The target is a DUF3757 domain-containing protein from Pseudomonas: MTMEIKKVSAGIIAMLAVVGNAYATTMTCPAVASISQTKEGSGYAYVASAPDAKRWVGENPMAADDDLKKVHFKMASIQKEFVACDYEGKDDAAVRMSLKVMAKPVGKAWTGSICKNVSESVCTFE

The starting binder is a nanobody, numbered sequentially along its chain: QVQLVESGGGLVQPGRSLRLSCAASGYDEFREGSAWYRQAPGKQRELVASIKPRNTKLYADSVKGRFTISRDNGKNTVYLQMNSLKPEDTAVYYCNVLFIGYWGQGTQVTVSS

The predicted pose of the binder on its target:
């Protein structure tokens, strides 16, 4: 790409600016299928994509390589500076992911800052 | 705000015991598991012990048989009982909530004659 437009710096054209209106993005916890794992120490680290180039992250030093195949969404929790997502399954499999954002619950599925559901798509927040 | 507070460290002679405590507030961090780590000067932080929700426990080989991790769900507190302490156990000990990377400020354990 002729990105080196360095000269043109068109940049100036700030035009880039951009962007449309700033709307709050409605989010949910990541689906299990979207979570990636990487071996780390004696266990695993977990990552999933989030809006605005952010990432859900987690780690478990006791995790087995097949824990992700065993877990299902259990609940979302909104805290002051982050959201946590909990997944549990058989054989003591457990995954927790967090995203560092300040969020508010959206929708009727929440009891205070906790949303327990079989599907993460029900526990929405902004 | 979530906080983890470690306590119970100190200076002791080899062969003695200490009990470390980790108290949590602001979030039920121990429901999904907890761990103790330690970091000696100039070394990387290493896992010492961890406990899963169903009370499954894991220990580093260097402390197995001497250290015991336990949990008091009613007080959101995790303990590390450290027996038969050795100079090699000298380190800052940290409590961690598994899965989300939160660290406490640590408590110093020094074992020397």
């Amino acid at each position: 790409m002729t990105m080196e437009i360095k000269k043109v710096s068109a940049g100036i054209i700030a035009m880039l600016a951009v962007v449309g209106n700033a709307y709050a993005t409605t989010m949910t916890c990541p689906a299990v299928a979207s979570i990636s794992q990487t071996k780390e120490g004696s266990g695993y680290a977990y990552v999933a994509s989030a809006p605005d180039a952010k990432r859900w992250v987690g780690e478990n030093p006791m995790a087995a390589d097949d824990d992700l195949k065993k877990v299902h969404f259990k609940m979302a929790s909104i805290q002051k500076e982050f959201v946590a997502c909990d997944y549990e399954g058989k054989d003591d499999a457990a995954v927790r992911m967090s995203l560092k954002v300040m969020a508010k619950p959206v929708g009727k599925a929440w009891t205070g800052s906790i949303c327990k559901n079989v599907s993460e798509s029900v526990c929405t927040f902004e | 705000q979530v906080q983890l507070v470690e306590s119970g460290g100190g200076l002791v002679q080899p062969g003695r015991s200490l009990r470390l405590s980790c108290a949590a507030s602001g979030y039920d961090e121990f429901r999904e598991g907890s761990a103790w780590y330690r970091q000696a000067p100039g070394k990387q932080r290493e896992l010492v012990a961890s406990i899963k929700p169903r009370n499954t426990k894991l220990y580093a080989d260097s402390v197995k048989g001497r250290f015991t991790i336990s949990r008091d769900n009613g007080k959101n507190t995790v303990y590390l009982q450290m027996n038969s302490l050795k100079p090699e156990d000298t380190a800052v000990y940290y409590c961690n909530v598994l899965f989300i990377g939160y660290w406490g400020q640590g408590t110093q354990v020094t074992v020397s004659s």

All structures and outcomes here are computed predictions, not measurements.

Are the binder replacements E32F and G101P, made together, predicted to favor binding? Yes, and this design becomes the incumbent. In CDR1, E32 holds a negative charge near the target's acidic D86 and E88, whereas F32 rests against both, along with A94 and R96. In CDR3, G101 only grazes target E59, while P101 meets target V57. Trading repulsion for an aromatic surface plausibly helps, though the two replacements share the credit.

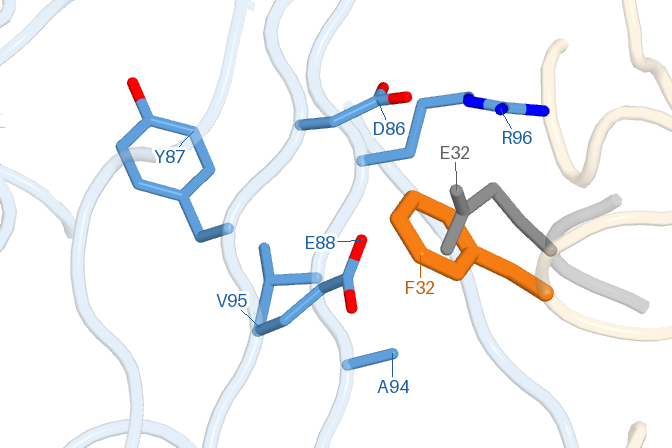
E32F beside target D86, E88, A94 and R96, with the old side chain gray, the new one orange and target residues blue. In every panel, a dashed line is a polar contact in that particular model; the text goes by what most predictions agree on, which may be fewer bonds.

If the incumbent carried F32K and I51Y, would its predicted binding get stronger? No, it would weaken. K32 forms salt bridges with target D86 and E88, but it gives up the ring's contact with A94 and lies near the positive R96. Position 51 in CDR2 only brushes target M62 either way. Charge pairing may be a poor substitute for the ring's packing.

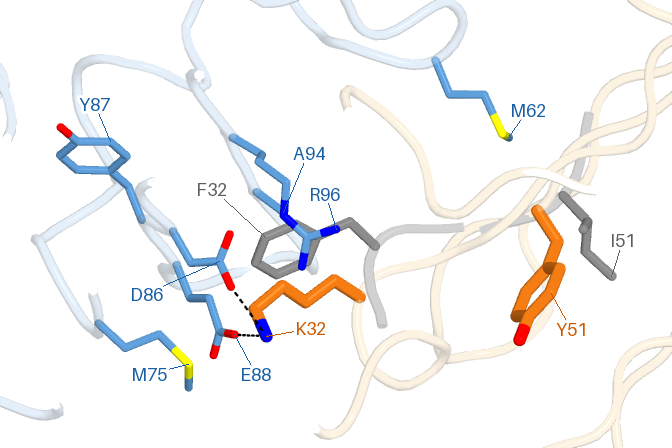
F32K and I51Y with target M62, D86, E88 and R96.

How do Y27E and K52V change the modelled affinity? They probably lower it sharply. The incumbent's Y27 lies against target S77, Q79 and R96 and hydrogen-bonds to D86 and R96, while its K52 rests on target M62 and D92. The variant has no reliable pose, so either loss could be responsible.

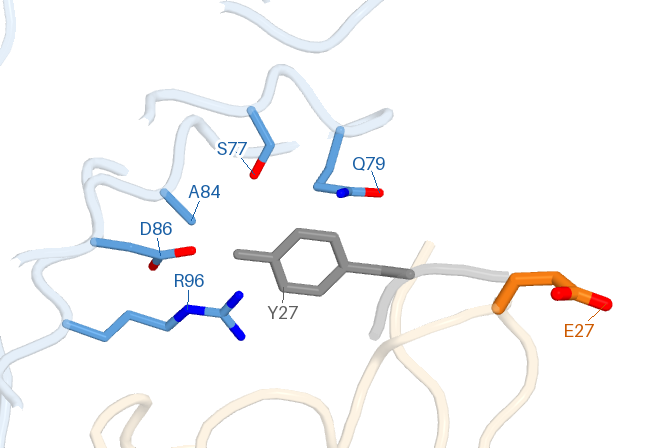
Y27E with target S77, Q79, D86 and R96.

How does predicted binding shift, if at all, with F32P? It shifts downward. Of the ring's target partners D86, E88, A94 and R96, proline keeps only R96, and new backbone hydrogen bonds from binder D28 and E29 to R96 do not compensate. Made alone, this replacement suggests that the site needs phenylalanine's reach, although proline may also reshape the loop.

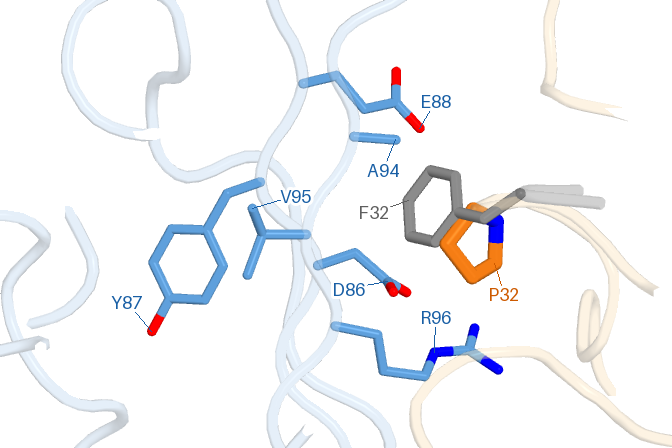
F32P with target D86, E88, A94 and R96.

Is predicted binding preserved, improved or reduced following L98I and I100N in CDR3? It is greatly reduced. Binder L98 has little contact with the target, but I100 nestles against target F82, R96 and S98. Polar asparagine may suit that aromatic neighborhood poorly, though the model finds no dependable pose to confirm it.

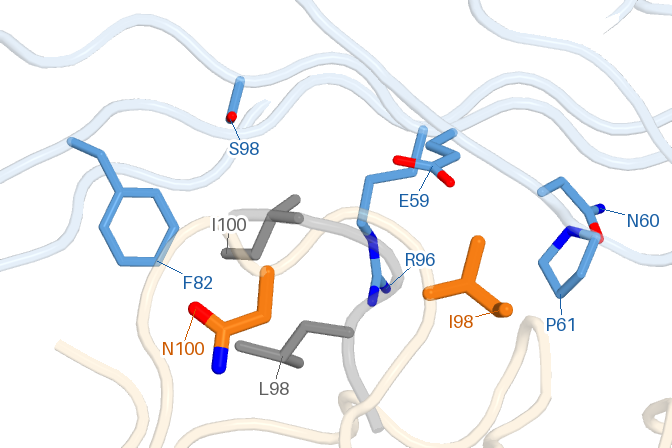
L98I and I100N, laid onto the earlier design's pose, near target P61, F82, R96 and S98.

Would swapping the incumbent for the R31Q and R54E variant improve our design? No, it is a predicted setback. Binder R31 forms salt bridges with target D86 and E88, whereas Q31 holds no lasting contact. In CDR2, E54 still touches target D92 but now sets acid against acid. The pose shifts, and both charge changes may contribute.

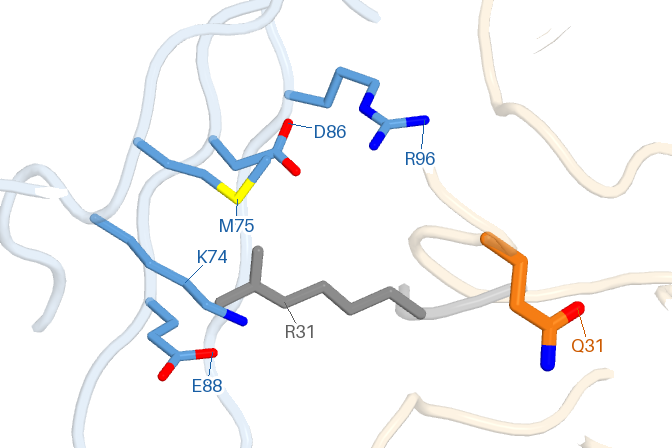
R31Q with target D86, E88 and R96.

Is R54S a favorable change for predicted binding? Yes, and it is carried into the incumbent. Arginine merely leans on target D92, while serine hydrogen-bonds to it, and binder F99 gains contact with target N60. A short, neutral hydrogen-bond donor seems to suit this acidic loop.

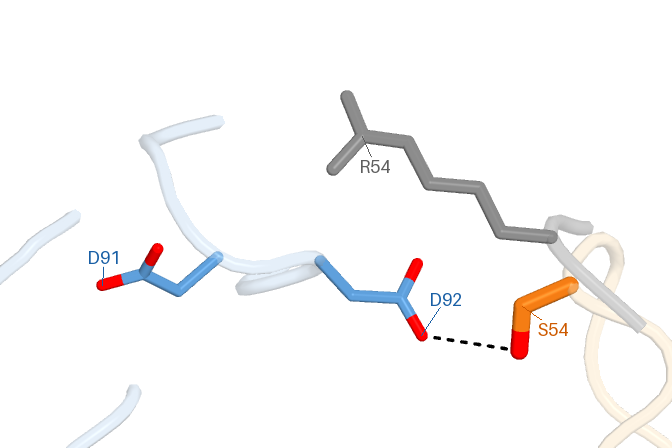
R54S with target D91 and D92.

Would F32R and I100S strengthen modelled binding? No, they would weaken it. R32 pairs with target D86 and E88, but sits near the like-charged R96 and loses the ring's contact with V95. S100 scarcely reaches target F82 and S98, which isoleucine covers. As in the lysine round, new salt bridges apparently fail to repay lost packing.

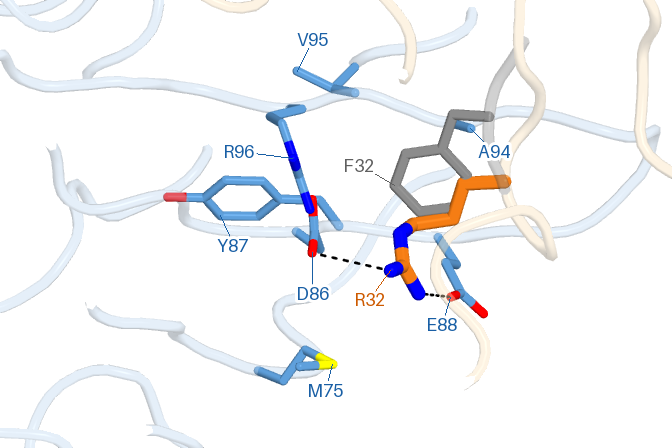
F32R with target D86, E88, V95 and R96.

What do E29D and G33V in CDR1 do to predicted affinity? They probably raise it, and both join the incumbent. Neither original residue holds a steady target contact. D29 only skims target M75, but V33 settles against target N60, P61 and M62. That added nonpolar contact is the likelier source of the gain, which comes even though binder R31 loses its salt bridges.

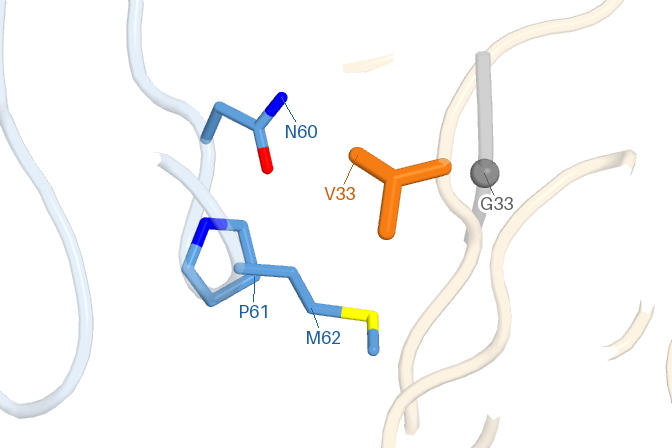
G33V with target N60, P61 and M62.

Which way does computed binding move with K52R and I100D? It moves steeply downward. R52 stays against target M62 and D92, exchanging lysine's salt bridge with D92 for a hydrogen bond to the M62 backbone. D100 nearly loses touch with target F82, whose ring is presumably a poor partner for a short, charged side chain.

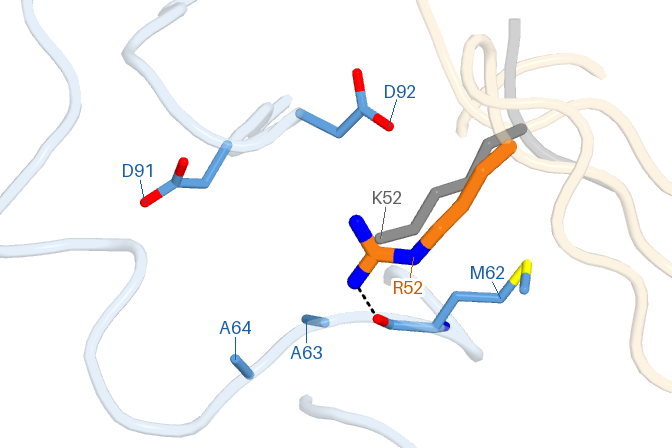
K52R with target M62 and D92.

Do F32L and L98E preserve, improve or reduce predicted binding? They reduce it. The incumbent's F32 spans target N60, A94, V95 and R96, while leucine reaches only R96, so being hydrophobic may not be enough. Binder position 98 keeps its backbone hydrogen bond to target R96, but glutamate adds no salt bridge.

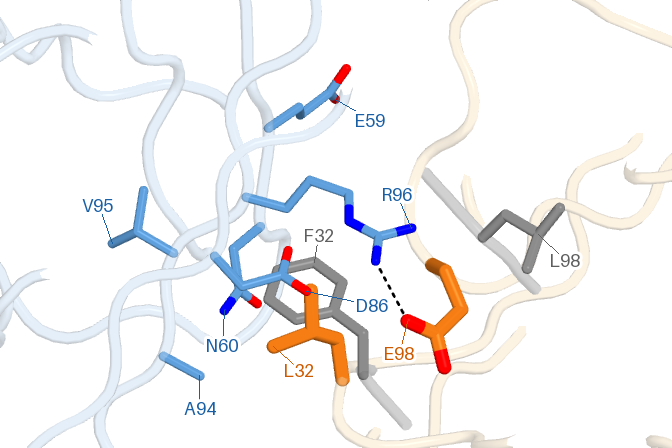
F32L and L98E with target N60, A94, V95 and R96.

Would trading the incumbent for a K52R and K57W variant be an improvement? No, the prediction is a lateral move, and the incumbent stays. R52 again exchanges the salt bridge with target D92 for a bond to the M62 backbone, and binder position 57 hardly meets M62 with either side chain. Arginine thus looks tolerable at 52, which points to I100D as the main cause of the earlier steep drop.

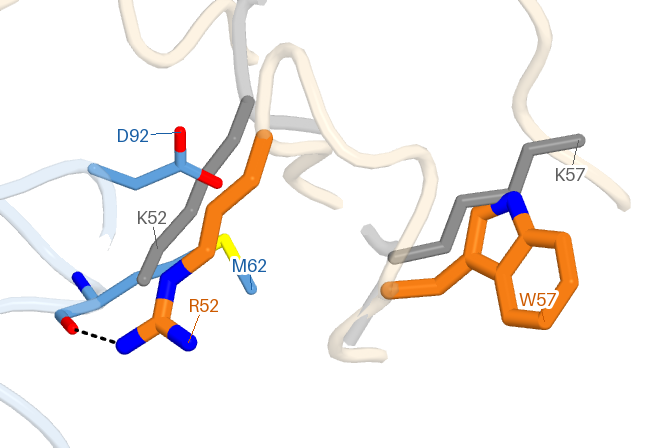
K52R and K57W with target M62 and D92.

Is I51K expected to favor binding? It is neutral, and is not kept. Both side chains only graze target M62, so this position seems to contribute little directly, although binder L58 loses its own contact with M62.

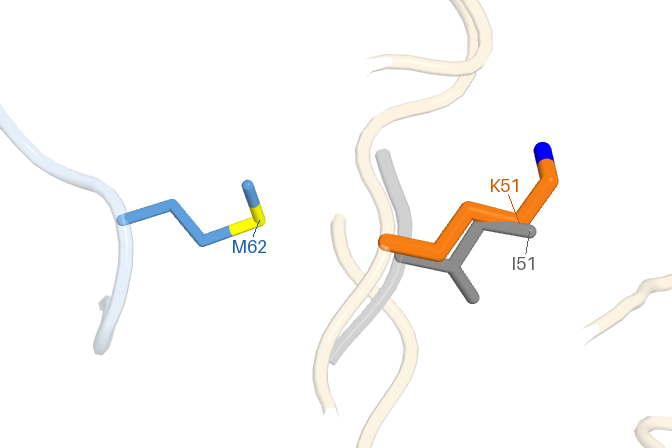
I51K beside target M62.

With S50Y and I100L, would predicted binding get stronger? No, it would become much weaker. Y50 keeps serine's contact with target M62 and adds a hydrogen bond to N60, while L100 keeps target F82 and adds R96. Yet the pose shifts, taking binder F32 off target A94 and V33 off P61. The bulky tyrosine may push the binder out of place, but leucine's part cannot be separated.

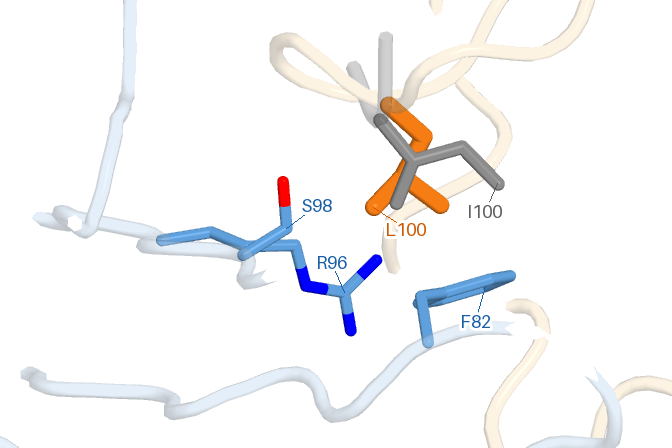
I100L with target F82, R96 and S98.

How do G26Y and K52W affect computed affinity? They probably lower it greatly. Binder G26 has a faint contact with target Q79, and Y26 has none that persists. In a different pose, W52 lies on target E88, A94, V95 and R96, abandoning lysine's hold on M62 and D92. A large ring may not fit where the slender, positive side chains do.

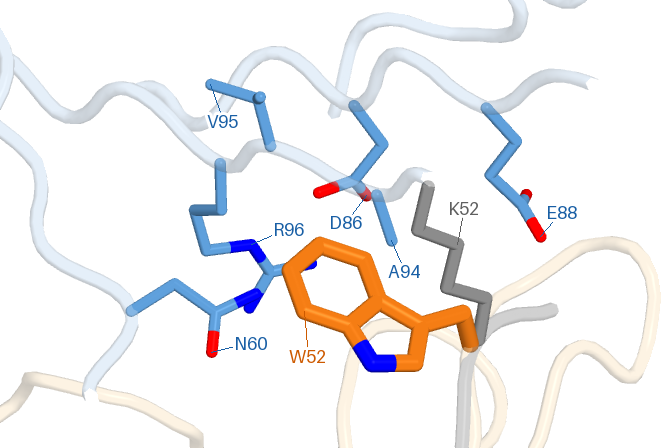
K52W, with the old binder laid onto the new pose, near target E88, A94, V95 and R96.

Does predicted binding shift with T56S and L98N? It shifts upward, and both replacements are kept. Binder T56 rests on target M62, whereas S56 only brushes M62 and D92. N98 makes the same backbone hydrogen bond to target R96 as leucine, and binder V2 and Y27 lose some contacts. The contacts do not explain this gain.

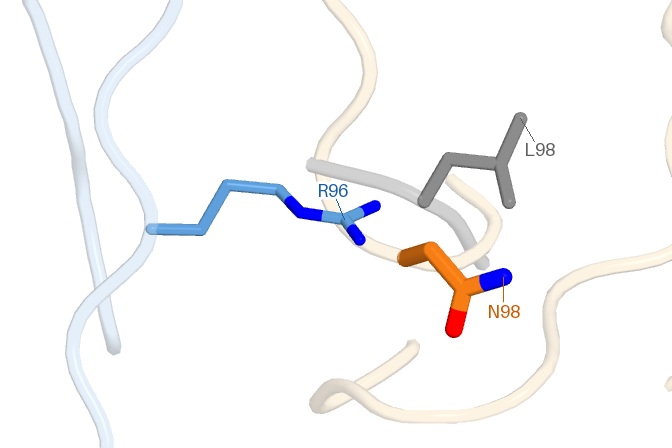
L98N beside target R96.

The best design overall carries E29D, E32F, G33V, R54S, T56S, L98N and G101P, and is predicted to bind far better than the start, with a confidently modelled interface: QVQLVESGGGLVQPGRSLRLSCAASGYDDFRFVSAWYRQAPGKQRELVASIKPSNSKLYADSVKGRFTISRDNGKNTVYLQMNSLKPEDTAVYYCNVNFIPYWGQGTQVTVSS

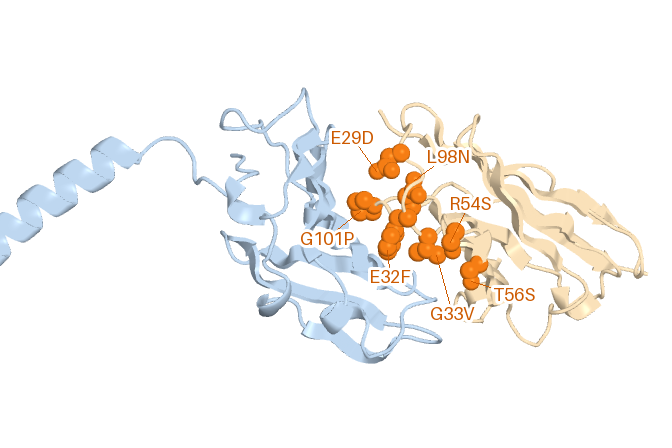
The final complex, with the target pale blue, the binder pale orange and side chains that differ from the start as orange spheres.

What does this target want from a binder? The predictions favor close packing around the target's R96 and its N60 to M62 stretch. That means phenylalanine at binder position 32, against target N60, A94, V95 and R96, and valine at 33, against target N60, P61 and M62. Binder Y27 hydrogen-bonds to target R96, as does the backbone of N98, while I100, P101 and Y102 gather around target F82. At the acidic target D92, the predictions favor a long, positive side chain at binder position 52 and a small hydrogen-bond donor at 54.

They argue against charged residues, leucine or proline at binder position 32, polar or charged residues at 100, an acid at 54, and bulky rings at 50 or 52. Most of these warnings come from paired replacements and so remain inferences, but across the rounds, extra salt bridges do not make up for lost packing.